User: The target is a bacterial HEPN domain-containing protein: MKEFAATEWQRALRTLASGSQLVDTDPDSAASRAYYAAFHALTALFALRGQTFSKHSALRGALHRELIKTGQWSADIGRSYDFLIDMRETGDYGGLISVSQNDAGMALAKAESIIEAVKQYCPEFA

The starting nanobody, numbered sequentially, is: QVQLVESGGGLVQAGGSLRLSCAASGSTSSINTMGWYRQAPGKQRELVAAIFSGGGIVYADSVKGRFTLSRDNAKNTVYLQMNSLKPEDTAVYYCNVFARRSYWGQGTQVTVSS

Predicted complex (target, then binder):
């Protein structure tokens, strides 16, 4: 679990960097990367607590139930993750609806704030 | 509204060292990520190293242990210390800053002769 969590944490950081460099040229991909960066960071957090998930919705549920509704994290973090889900779905529409550069930039900023919250919560990642 | 000034680079023999620097100015309070990418002729641009506002650092596997990224927060400057350089490191190196938008430097050539 610790090795898996460390691997997922590094994947979160690499994915965030990948998205950040795409924001101007491919905002749809940047938004997708922002979502996956936050997803991998949260996966790393829950793996340190002995939890793994087979579905993305189960991870979202655990975030809200165990960290947001308990008051350990502000509701803004939960809203940020839900924003990322919405942006990933928009970017996955294959050109019918596209993510703006501004929304992709906001997605990446929100992903970084979630990653920061994970880092503060899990000193192992310092 | 972020301006980048890159310095460093040049020609060096294999096994040598170079230090790149990239200073950001302008609206720097919103900077989330600073780092370096490189592009060799005929290849796609690839991540070399990046540092995030919370202090996390990521390296490409090909440079781990040889390259060190550091940040001087007072100067909004990142440094890439490149040790044990190989001919495969030959590329144009670009500074990248993310602050809601992506900002790129003009690039600096690094050439490693065998």
């Amino acid at each position: 679990m610790k090795e898996f969590a460390a691997t997922e944490w590094q994947r979160a950081l690499r994915t965030l960097a990948s998205g950040s460099q795409l924001v101007d040229t491919d905002p749809d991909s940047a938004a997708s990367r922002a979502y996956y960066a936050a997803f991998h960071a949260l996966t790393a957090l829950f793996a340190l607590r002995g939890q793994t998930f087979s579905k993305h919705s189960a991870l979202r549920g655990a975030l809200h139930r165990e960290l947001i509704k308990t008051g350990q994290w502000s509701a803004d973090i939960g809203r940020s993750y839900d924003f990322l889900i919405d942006m990933r779905e928009t970017g996955d529409y294959g050109g019918l609806i596209s993510v703006s550069q501004n929304d992709a930039g906001m997605a990446l900023a929100k992903a970084e704030s979630i990653i920061e919250a994970v880092k503060q919560y899990c000193p192992e990642f310092a | 509204q972020v301006q980048l000034v890159e310095s460093g680079g040049g020609l060096v023999q294999a096994g040598g060292s170079l230090r790149l620097s990239c200073a950001a100015s302008g609206s720097t309070s919103s900077i989330n990520t600073m780092g370096w990418y490189r592009q060799a002729p005929g290849k796609q641009r690839e991540l070399v190293a990046a540092i995030f506002s919370g202090g996390g650092i990521v390296y490409a596997d090909s440079v781990k242990g040889r390259f060190t990224l550091s940040r001087d927060n007072a100067k909004n400057t990142v440094y890439l210390q490149m040790n044990s350089l190989k001919p495969e490191d030959t590329a144009v190196y670009y500074c990248n800053v993310f602050a809601r938008r992506s900002y790129w430097g003009q690039g600096t050539q690094v050439t490693v002769s065998s």

Reply: All structures and binding effects here are computed predictions, not measurements.

User: What does Ser53Phe in the binder's CDR2 do?

Reply: It ranks worse than the starting design, which remains the template. Neither is placed reliably on the target, so contacts cannot explain the drop.

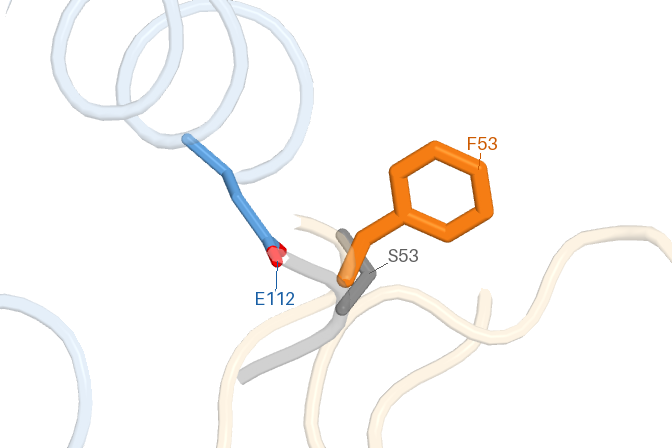
Ser53Phe near Glu112, with the old side chain gray, the new one orange and target residues blue. In every panel, a dashed line is a polar contact in that particular model; the text counts only contacts that most of the models share.

User: What about Phe52Tyr in CDR2 with Phe98Gln in CDR3?

Reply: This mutant also ranks lower. One ring gains a hydroxyl and the other gives way to a polar amide, but the binding position stays uncertain and neither edit can be singled out.

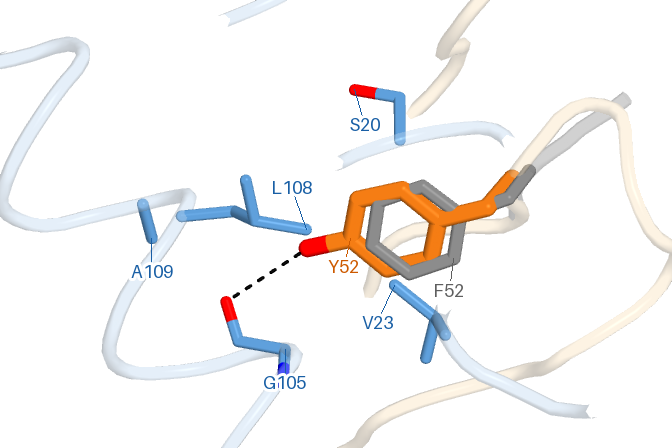
Phe52Tyr, with the old binder overlaid on the new pose, and target Ser20, Val23 and Leu108.

User: And Gly56Gln in CDR2?

Reply: It is predicted to bind better and becomes the template. The glycine version has no dependable placement, whereas Gln56 rests against target Leu13 and Lys119 and hydrogen-bonds to Glu116. A long side chain with a polar tip plausibly suits this mix of hydrophobic and charged helix surface.

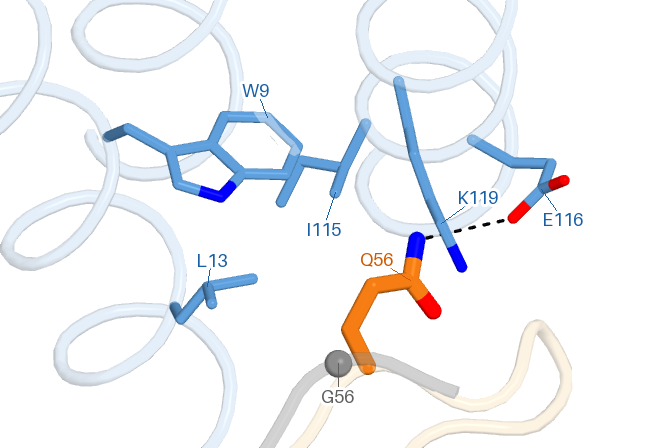
Gly56Gln with target Leu13, Glu116 and Lys119.

User: How does Gly54Tyr in CDR2 fare with Ser102Thr in CDR3?

Reply: Predicted binding is far stronger, and both edits enter the template. Gly54 offers a backbone hydrogen bond to target Lys119, while Tyr54 lies against Glu112, Glu116 and Lys119, probably covering their carbon stems. Thr102 keeps serine's contact with target Gln21 and hydrogen-bonds to the Ser20 backbone in place of a backbone bond to Asp24. Binder Gln56 switches its hydrogen bonding from Glu116 to Lys119 and the Ala126 backbone. The edits' separate contributions are unresolved.

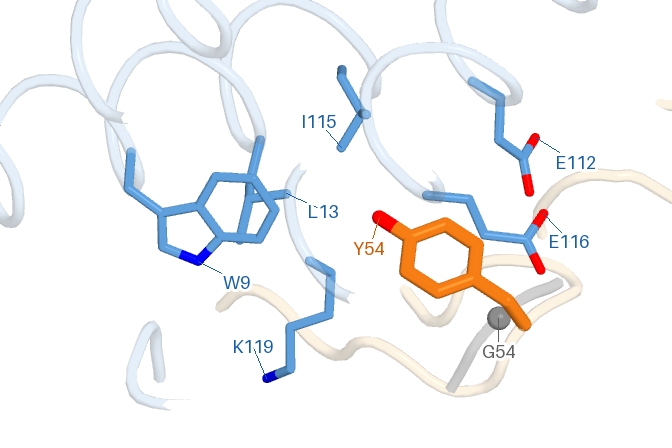
Gly54Tyr with target Glu112, Glu116 and Lys119.

User: What happens with Val58Leu in CDR2 and Arg101Tyr in CDR3?

Reply: The pair ranks worse than the template. Leu58 touches target Leu13 and Arg14 just as valine does. Tyr101 stays against target Asp24 and Gln101 but lacks arginine's salt bridge to the former and hydrogen bond to the latter. Binder Leu47 and Phe52 also leave Ala17, and Tyr59 loses its bond to Arg14. Either the lost charge or the bulkier leucine could be responsible.

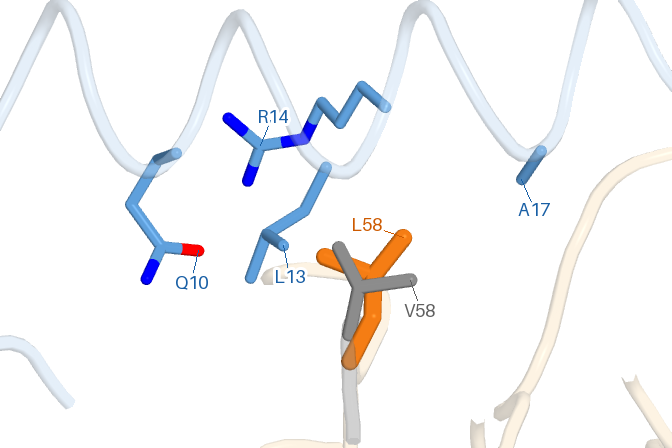
Val58Leu with target Leu13, Arg14 and Ala17.

User: And Tyr59Arg in CDR2 with Thr102Leu?

Reply: By the model, this mutant is much less likely to bind. Tyr59's backbone hydrogen-bonds to target Arg14, but Arg59 only grazes it, perhaps through charge repulsion. Leu102 contacts target Ser20, Gln21 and Val23 without threonine's hydrogen bond. The binder's framework residues Tyr37 and Leu47 lose Ala17, and new bonds to Gln21 evidently do not compensate.

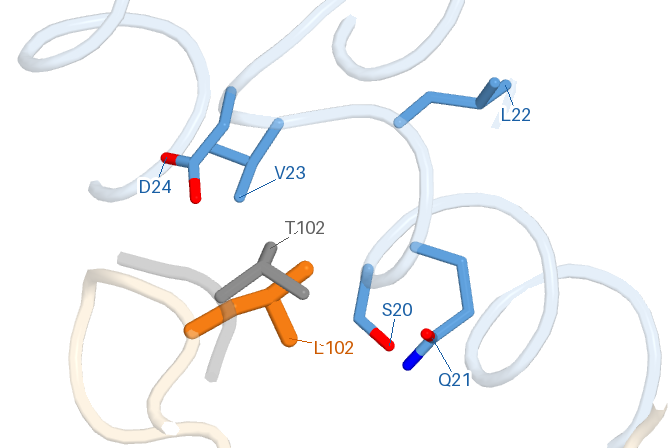
Thr102Leu with target Ser20, Gln21 and Val23.

User: What about Phe52Val with Tyr59Ser?

Reply: It ranks far lower, and its placement becomes uncertain. In the template, Phe52 covers target Leu13, Leu16, Ala17 and Glu112, a largely hydrophobic patch that valine may be too short to span. Tyr59 bonds to Arg14 through its backbone, which serine could also do, but its ring may matter too.

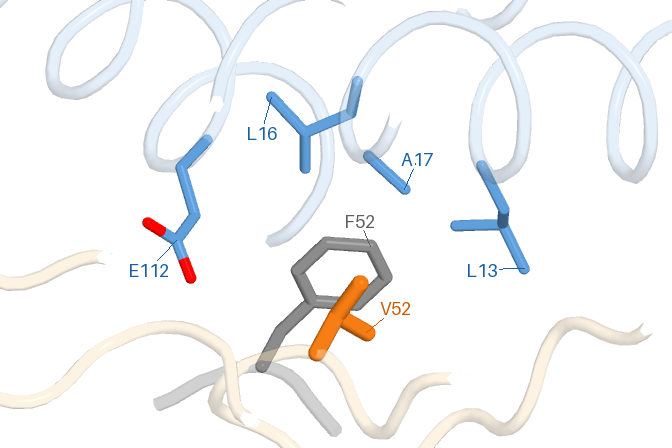
Phe52Val with target Leu13, Leu16, Ala17 and Glu112.

User: How about Ile57Asn in CDR2 with Arg101Trp?

Reply: Predicted binding is much weaker, with no trustworthy pose. Ile57 only brushes target Leu13, while Arg101 pairs with Asp24, which neutral tryptophan cannot do. That makes the lost charge a reasonable suspect, though Ile57 could be supporting its own loop.

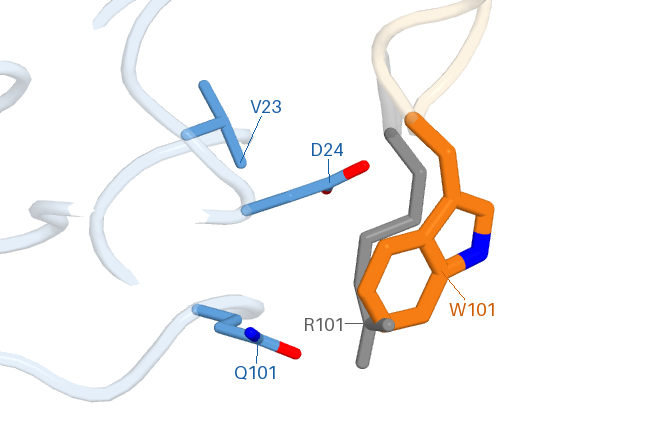
Arg101Trp with target Val23, Asp24 and Gln101.

User: What does Tyr54Arg do alongside Thr102Leu?

Reply: The combination ranks far worse. Arg54 contacts target Glu112 and Glu116 and hydrogen-bonds to Glu112 and Ser113, but gives up tyrosine's contact with Lys119 and forms no salt bridge. Leu102 again lacks the bond to Ser20, and the framework again leaves Ala17. That repeated shift hints at the leucine without clearing the arginine.

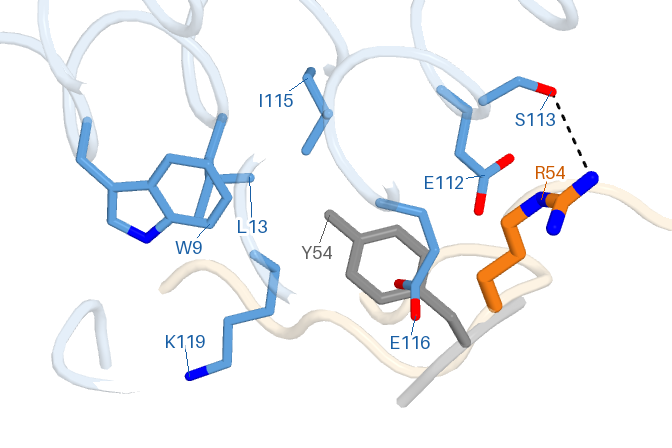
Tyr54Arg with target Glu112, Ser113, Glu116 and Lys119.

User: And Tyr54Gly with Gln56Leu?

Reply: This mutant is predicted to bind worse. Without the ring, position 54 hardly reaches target Glu112 and Glu116. Leu56 sits against Trp9 and Lys119 but loses glutamine's contact with Leu13 and its hydrogen bonds to Lys119 and Ala126. Binder Asn32 also loses its bond to Glu112. Reduced packing and polar pairing may both contribute.

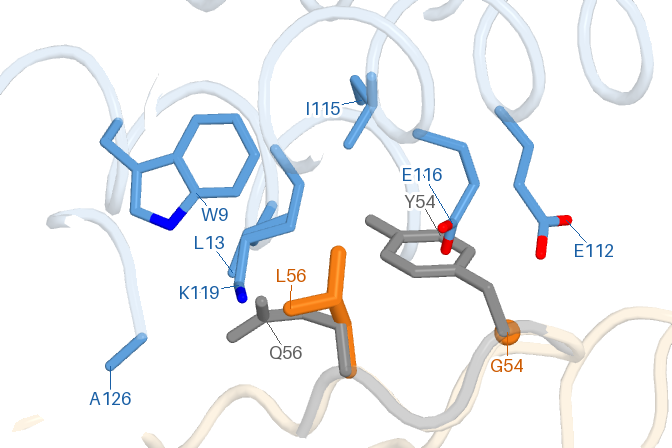
Gln56Leu and Tyr54Gly with target Trp9, Glu112, Glu116, Lys119 and Ala126.

User: What about Tyr54Phe with Arg100Gln in CDR3?

Reply: It ranks higher, and the template takes both edits. Phe54 retains target Glu112, Glu116 and Lys119 and adds Ile115, suggesting that a ring without the hydroxyl settles better against this hydrophobic residue. Position 100 only skims target Val23 and Gly105 either way, although removing its charge could still contribute.

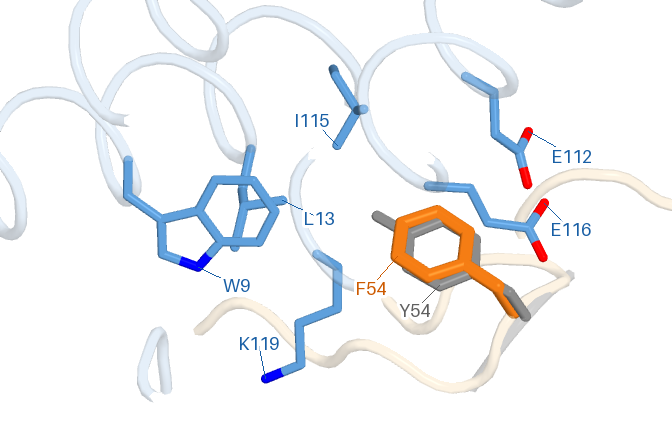
Tyr54Phe with target Glu112, Ile115, Glu116 and Lys119.

User: Does Asn32His in CDR1 change anything?

Reply: It ranks about the same, so the template keeps asparagine. His32 preserves the hydrogen bond to target Glu112 and adds packing there and on Ala109, while binder Arg101 gains a bond to target Asn102. The extra contacts bring no clear predicted benefit.

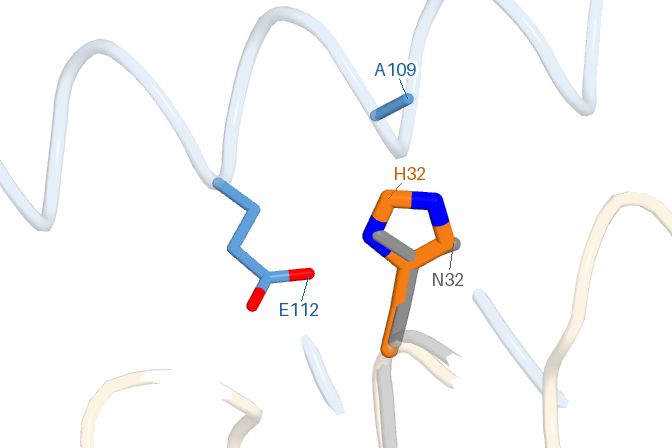
Asn32His with target Ala109 and Glu112.

User: And Thr102Tyr?

Reply: This edit is predicted to bind far worse. Thr102 hydrogen-bonds to the target's Ser20 backbone, touches Gln21 and bonds through its own backbone to Asp24. Tyr102 exchanges these for packing on Ser20, Val23 and Leu108, while binder Phe98 leaves Ser20 and Phe52 leaves Ala17. The site seems to need a small hydroxyl-bearing residue, consistent with the leucine mutants.

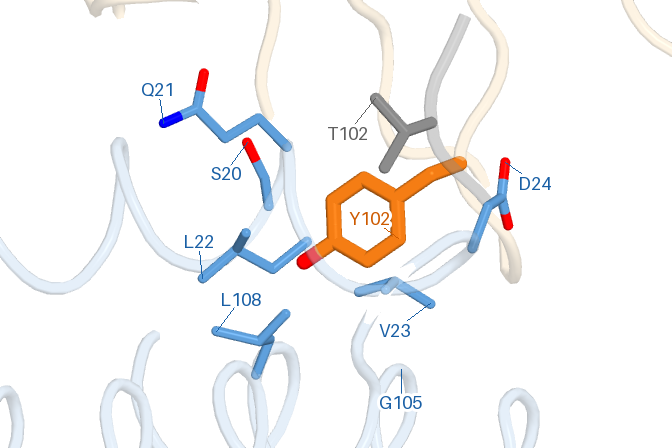
Thr102Tyr with target Ser20, Gln21, Val23, Asp24 and Leu108.

User: How does Phe54Val fare with Phe98Pro?

Reply: It ranks much lower and cannot be placed with confidence. The edits remove Phe54's ring from the target's Ile115 patch and Phe98's from Ser20, Val23, Gly105 and Leu108. Proline may also distort CDR3, so several causes are possible.

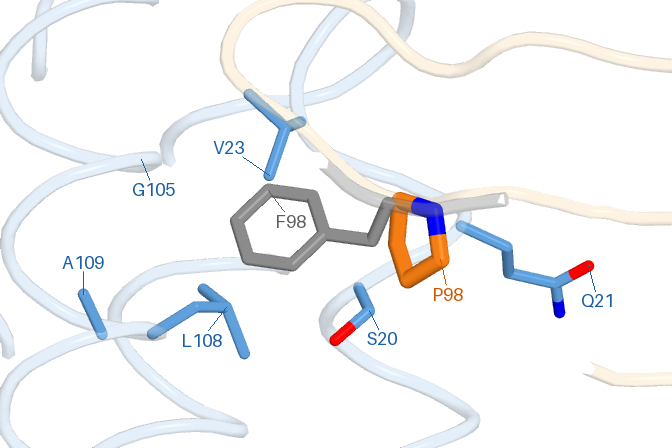
Phe98Pro overlaid on the template's pose, with target Ser20, Val23, Gly105 and Leu108.

User: What about Ser53Gly?

Reply: Predicted binding is essentially unchanged, and serine stays. Gly53 keeps the backbone hydrogen bond to target Glu112, while the bonds to it from the serine hydroxyl and binder Asn32 disappear. Those side-chain bonds appear dispensable, perhaps because water can replace them.

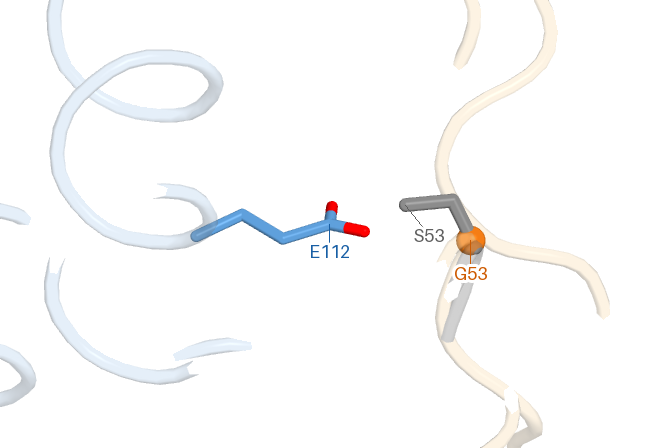
Ser53Gly with target Glu112.

User: And Phe54Ile?

Reply: The model makes it far less likely to bind. Ile54 still touches target Glu116 and Lys119 and adds a backbone bond to the lysine, but loses Glu112 and Ile115. Binder Thr102 also loses its bond to Asp24. Hydrophobicity alone seems insufficient: a flat ring probably fits this surface better than a branched chain.

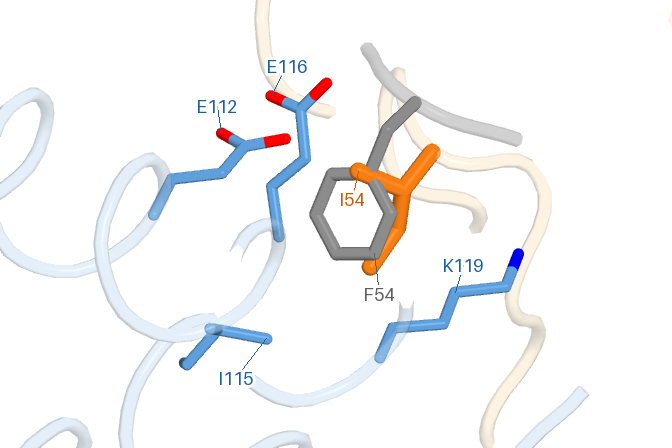
Phe54Ile with target Glu112, Ile115, Glu116 and Lys119.

User: What happens with Phe98Leu and Arg101Ile?

Reply: The mutant ranks worse. Leu98 retains target Ser20, Val23 and Leu108 but misses Gly105. Ile101 loses the Asp24 salt bridge and makes only glancing contacts, while binder Thr102 loses Gln21 and its bond to Asp24. The smaller side chain at 98 and the missing charge could each weaken CDR3's modeled hold.

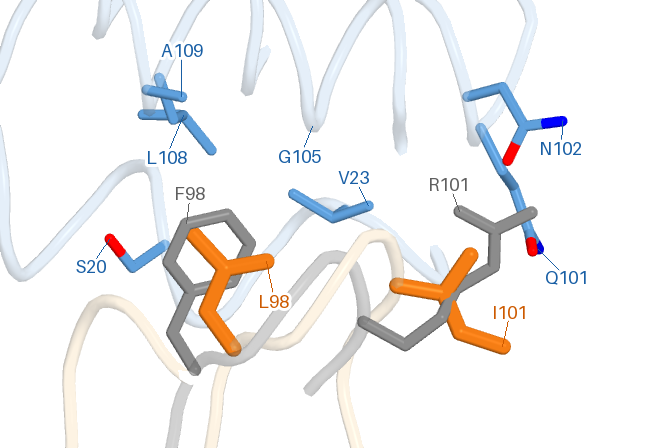
Phe98Leu and Arg101Ile with target Ser20, Val23, Gln101, Gly105 and Leu108.

User: Which design ranks highest overall?

Reply: The template carrying Gly54Phe, Gly56Gln, Arg100Gln and Ser102Thr ranks far above the start and has a confidently predicted interface. Its sequence is: QVQLVESGGGLVQAGGSLRLSCAASGSTSSINTMGWYRQAPGKQRELVAAIFSFGQIVYADSVKGRFTLSRDNAKNTVYLQMNSLKPEDTAVYYCNVFAQRTYWGQGTQVTVSS

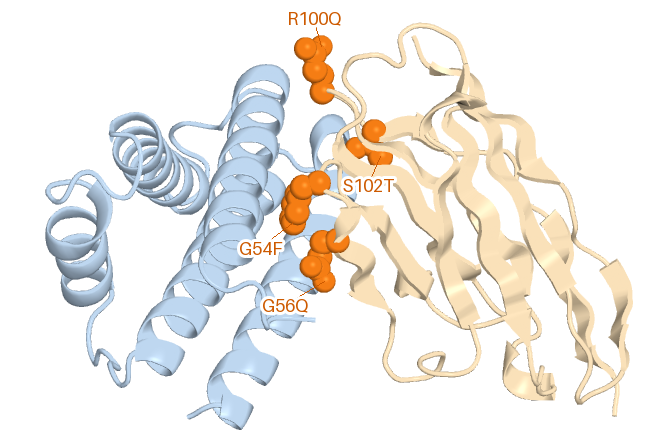
The final complex, with the target pale blue, the binder pale orange and side chains differing from the start as orange spheres.

User: What does this target want from a binder?

Reply: In CDR2, the predictions favor an aromatic ring at 54, preferably phenylalanine, across target Glu112, Ile115, Glu116 and Lys119. They also favor glutamine at 56, packing on Trp9 and Leu13 and bonding to Lys119 and Ala126. In CDR3, they favor a small hydroxyl-bearing residue such as Thr102 beside target Ser20 and Gln21.

Evidence from paired edits supports keeping binder Phe52 on the Leu13, Leu16 and Ala17 patch, Phe98 against Val23 and Leu108, Arg101 opposite Asp24, and Tyr59 beside Arg14. Binder position 32 tolerates histidine, and 53 tolerates glycine.

The predictions argue against bulk at 102, a branched replacement for the ring at 54, a neutral residue at 101, and changes that pull the binder away from target Ala17.